An aspartate sits on a loop of Natterin-3, from Lygus hesperus, between strands bearing a valine and an isoleucine. With a nearby helix and a lysine-bearing loop, these form the site for an 87-residue minibinder. None of these binders has been made or assayed, so all structures and outcomes are computed.

Target sequence: MDSMPPILNIIRSQRANVYGPYEWVPSNGSIPENAVAAGVDSDSVTLYAGRAVHDGSILPAKIKDRAYVSFDGQEFIKSNFEVLVSNDTSWKYTDSNTGIPDGALQVGTTKEGTPLYMGRAMHSGSKTPGKILSDGCLYIPYGNAEHVHCSYEILVLNKLNE

Starting binder: MLEEVLKEVLEKFIENPPTLTYLDIFLRLAKKFLSEEKFKELSKELYDNSLSENIDKEDYEEYVKNMPPYEEYTEEEAIKILKEILK

Each step mutates the parent sequence, the best design so far.

The way I see it, I81L is a large predicted loss for binding. In the binder's fifth helix, Ile81 rests against the target's Ile7 and Leu8. Leucine keeps only Leu8, and binder Glu84 stops packing against target Arg12. Since the side chains are equal in size, branching probably matters here.

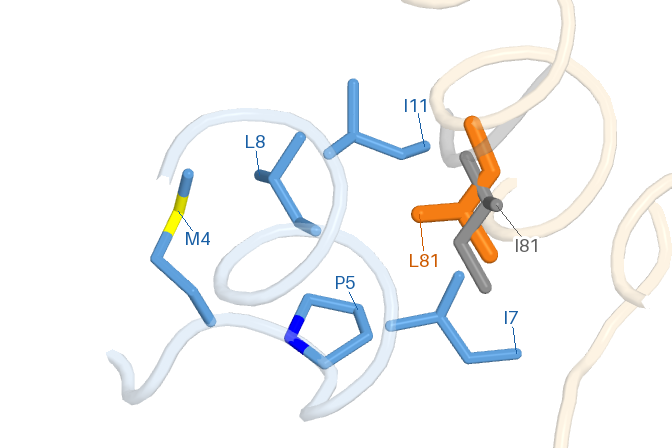
I81L near target Ile7 and Leu8, with the old side chain gray, the new one orange and target residues blue. Dashes in these pictures mark polar contacts in a single prediction; only those that persist from model to model count as bonds in the text.

With Y22H, binding to the target drops, per model. Tyr22, in the binder's second helix, grazes the target's Ile11, Gln14 and Arg15, while the smaller histidine brushes only Ile11. Other contacts shift, including loss of the hydrogen bond from binder Arg28 to target Gly56, so the cost may be indirect.

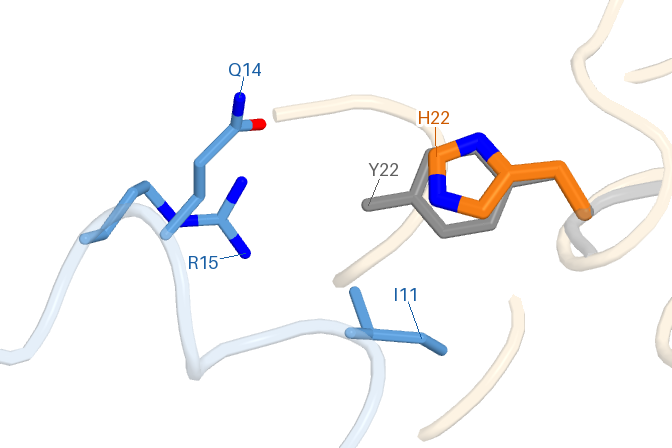
Y22H near target Ile11, Gln14 and Arg15.

What D24L does, basically, is sharply reduce predicted binding. Asp24, in the same helix, lies against the target's Ile58. Leucine might seem a natural partner for isoleucine, yet the variant has no reliable modelled placement. The position may need a short or polar side chain.

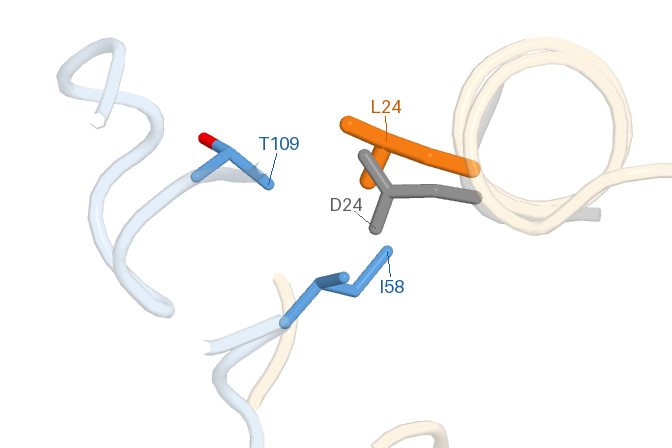
D24L near target Ile58 and Thr109.

Next to the parent sequence, the E62N variant is expected to bind far worse. Glu62, in the binder's fourth helix, packs against the target's Asp55 despite their shared negative charge. Asparagine removes the repulsion but only skims Asp55 and Gly56, and binder Asn66 also stops packing on Asp55. Packing may outweigh charge here.

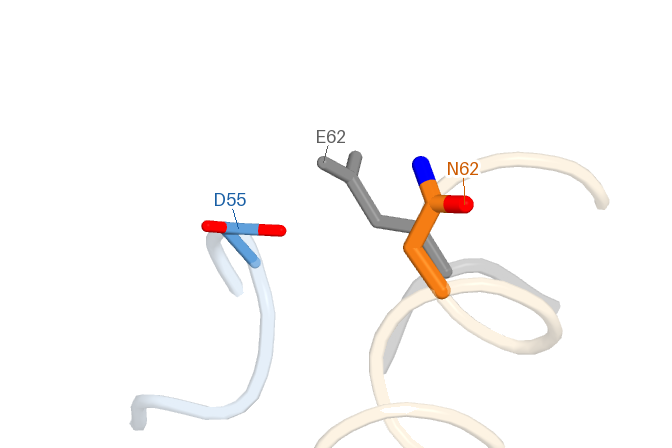
E62N near target Asp55.

The modelled interaction between the target and the E62G variant suffers badly. Without a side chain, position 62 merely grazes target Gly56, and binder Asn66 again loses its packing on target Asp55. Glycine may also loosen the helix.

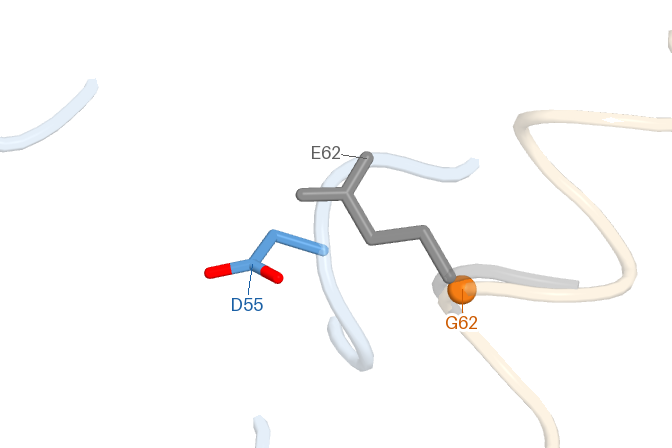
E62G near target Asp55.

As I read the prediction, E77I is a major loss for binding. Glu77, in the binder's fifth helix, has no persistent contact with the target, yet the isoleucine variant cannot be placed with confidence. The contacts do not explain this.

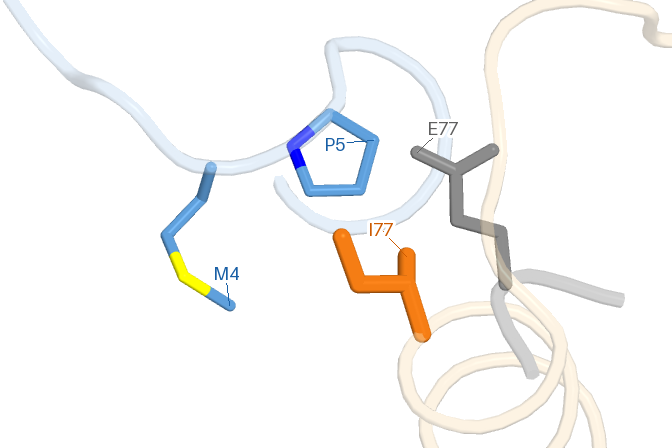
E77I near target Met4 and Pro5.

With R28K, computed binding falls steeply. From the binder's second helix, Arg28 hydrogen-bonds to the backbone of target Gly56 and Lys111, which lie on separate loops. The lysine variant keeps the charge but finds no dependable pose, suggesting that bridging these loops takes arginine's broad guanidinium group.

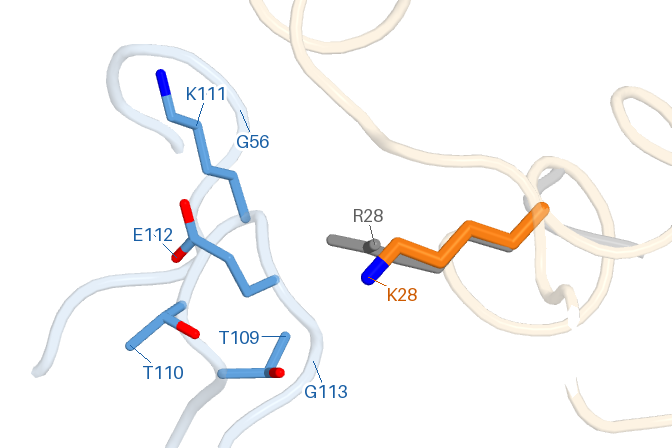
R28K laid onto the earlier design's pose, near target Gly56 and Lys111.

What Y63F does is boost predicted binding. Tyr63, in the binder's fourth helix, packs against the target's Val53 and Gly56. Phenylalanine keeps both and adds Ser57 and Ile58, probably because a ring without the hydroxyl settles more easily onto this largely nonpolar patch. This variant becomes the parent sequence.

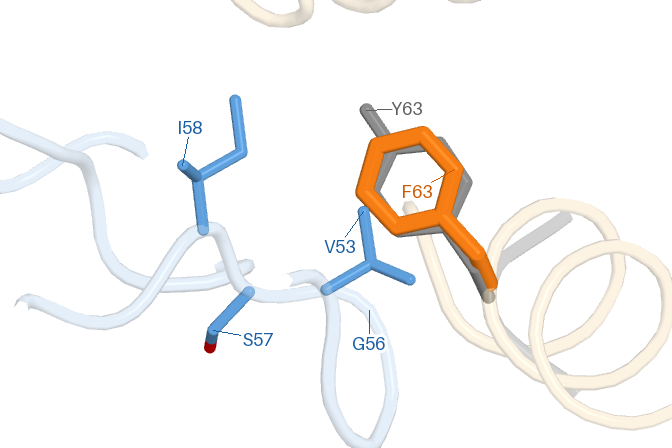
Y63F near target Val53, Gly56, Ser57 and Ile58.

Compared with the new parent sequence, the R28D variant binds far worse in the model. Arginine packs against target Lys111 and donates hydrogen bonds to the backbone there and at Gly56. Aspartate is too short and cannot donate them, which may be why no convincing complex emerges.

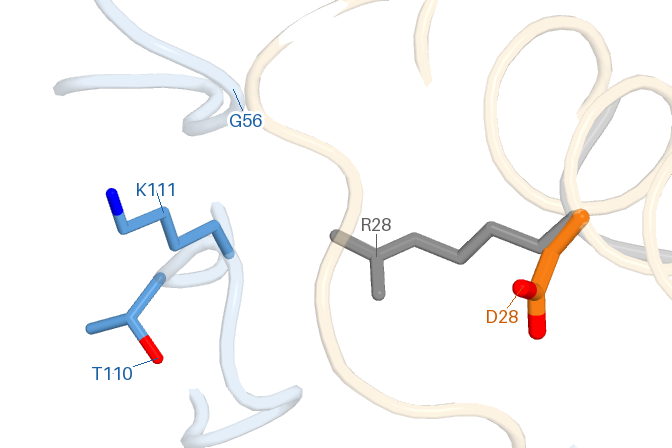
R28D laid onto the earlier design's pose, near target Gly56, Thr110 and Lys111.

The predicted interaction between the target and the N54F variant is essentially unaffected. On a binder loop, asparagine and phenylalanine both lean on the target's Pro26. Binder Asp56 gains a hydrogen bond to target Asn80, to no evident benefit, and the mutation is not kept.

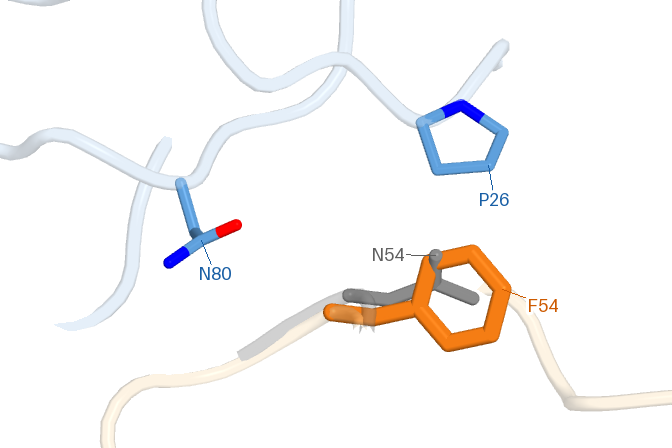
N54F near target Pro26 and Asn80.

To my eye, E62K is a loss for modelled binding. Lysine could in principle pair with target Asp55, but it gives up glutamate's packing there and only brushes Gly56. Binder Phe63 also loses touch with target Ser57. Like asparagine and glycine, lysine seems to suffer from leaving Asp55 poorly covered.

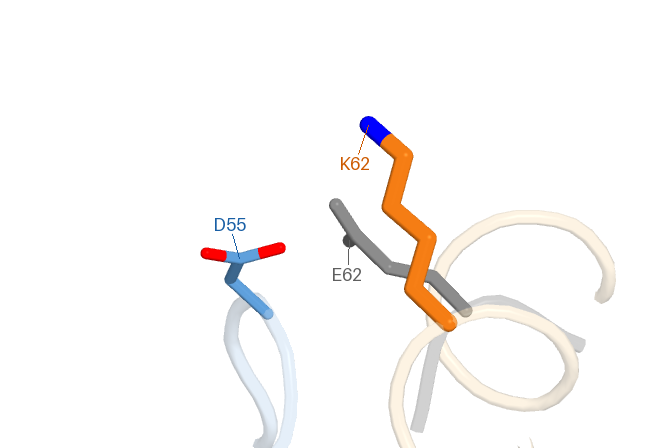
E62K near target Asp55.

With P68A, binding rises greatly, per model. Pro68, on a binder loop, packs against the target's Lys111, whereas alanine forms a backbone-to-backbone hydrogen bond with it. Removing the proline ring frees an amide NH and relaxes the loop, which plausibly allows this pairing. Binder Asp24 also gains a hydrogen bond to target Thr109, and binder Phe63 a backbone one to target Asp55. The mutation joins Y63F in the parent sequence.

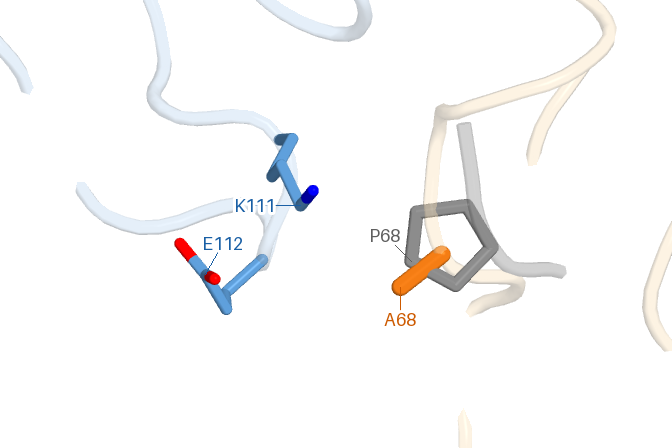
P68A near target Lys111 and Glu112.

What L20Y does, in essence, is leave predicted binding as it was. Leu20, in the binder's second helix, packs on the target's Arg51, Val53, Ile58 and Glu82, with a backbone hydrogen bond to Glu82. Tyrosine preserves these and adds Ala52 and Phe81, but leucine apparently covers the patch well enough, and it stays.

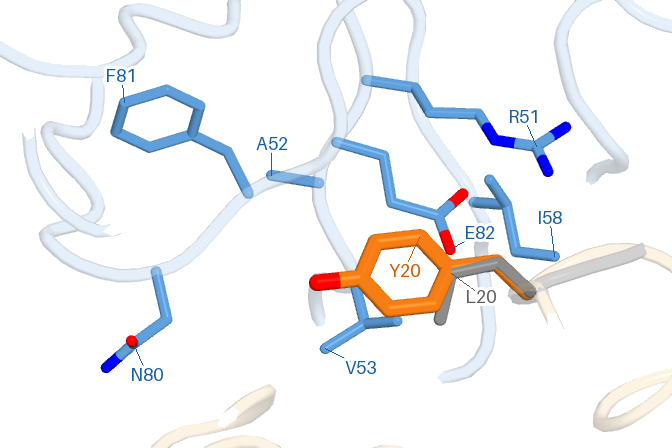
L20Y near target Arg51, Ala52, Val53, Ile58, Phe81 and Glu82.

Beside the parent sequence, the Y73F variant is expected to bind about equally well. Tyr73, on a binder loop, lies against the target's Pro5, Pro6 and Ile7, while phenylalanine contacts Met4 and Pro5. Binder Glu77 loses Pro5, and binder Lys87 no longer sits near the like-charged target Arg12. These changes may cancel, and tyrosine is retained.

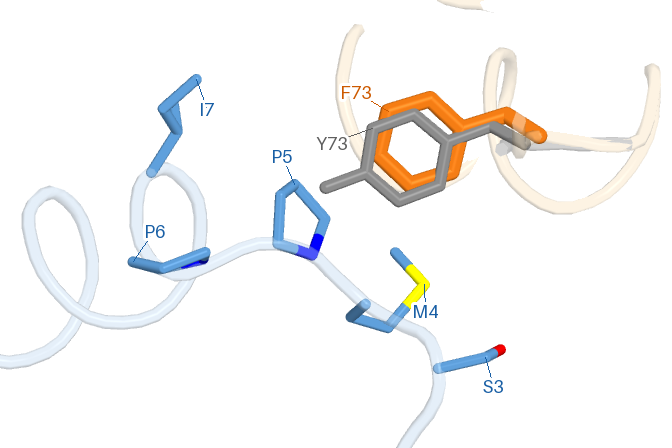
Y73F near target Met4, Pro5, Pro6 and Ile7.

The computed interaction between the target and the E84P variant is about unchanged. Glu84, in the binder's fifth helix, packs on the target's Leu8, Ile11 and Arg12 and forms salt bridges with Arg12 and Arg15. Proline only grazes Leu8, and binder Tyr73 and Glu77 lose their packing on target Pro5. The contacts do not explain why this costs so little. The mutation is not adopted.

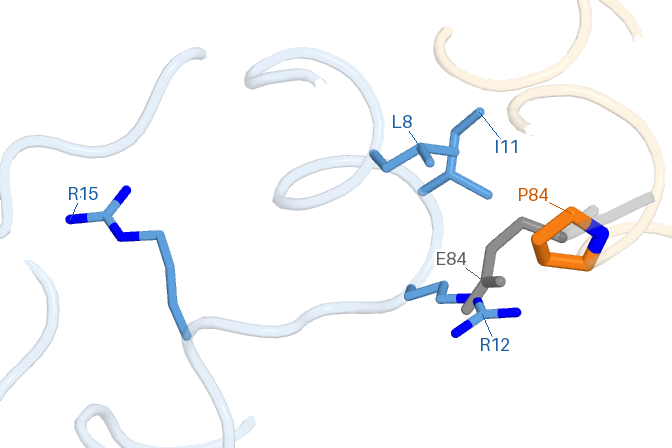
E84P near target Leu8, Ile11, Arg12 and Arg15.

The best design carries Y63F and P68A. It has a confidently modelled interface and is predicted to bind far better than the starting binder.

Final binder: MLEEVLKEVLEKFIENPPTLTYLDIFLRLAKKFLSEEKFKELSKELYDNSLSENIDKEDYEEFVKNMAPYEEYTEEEAIKILKEILK

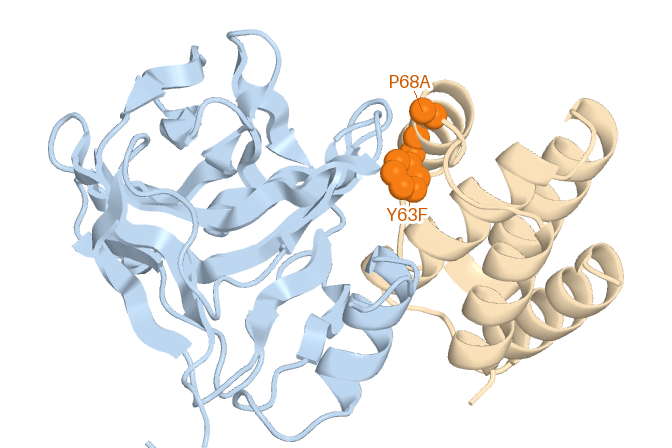
The final complex, with the target pale blue, the binder pale orange and the side chains that differ from the start as orange spheres.

For this target, the predictions favor a binder that hydrogen-bonds to loop backbone and covers the neighboring nonpolar surface. That means arginine at binder position 28, reaching target Gly56, Thr110 and Lys111, and alanine rather than proline at 68, pairing with the Lys111 backbone. They favor phenylalanine at 63 over target Val53 and Ile58, aspartate at 24 beside target Thr109, and isoleucine at 81 against target Ile7. Glutamate is preferred at 62, despite the charge of target Asp55.

Binder positions 20, 54, 73 and 84 tolerate the replacements tried, without predicted gain. The predictions argue against lysine or aspartate at 28, leucine at 24 or 81, histidine at 22, isoleucine at 77, and asparagine, glycine or lysine at 62.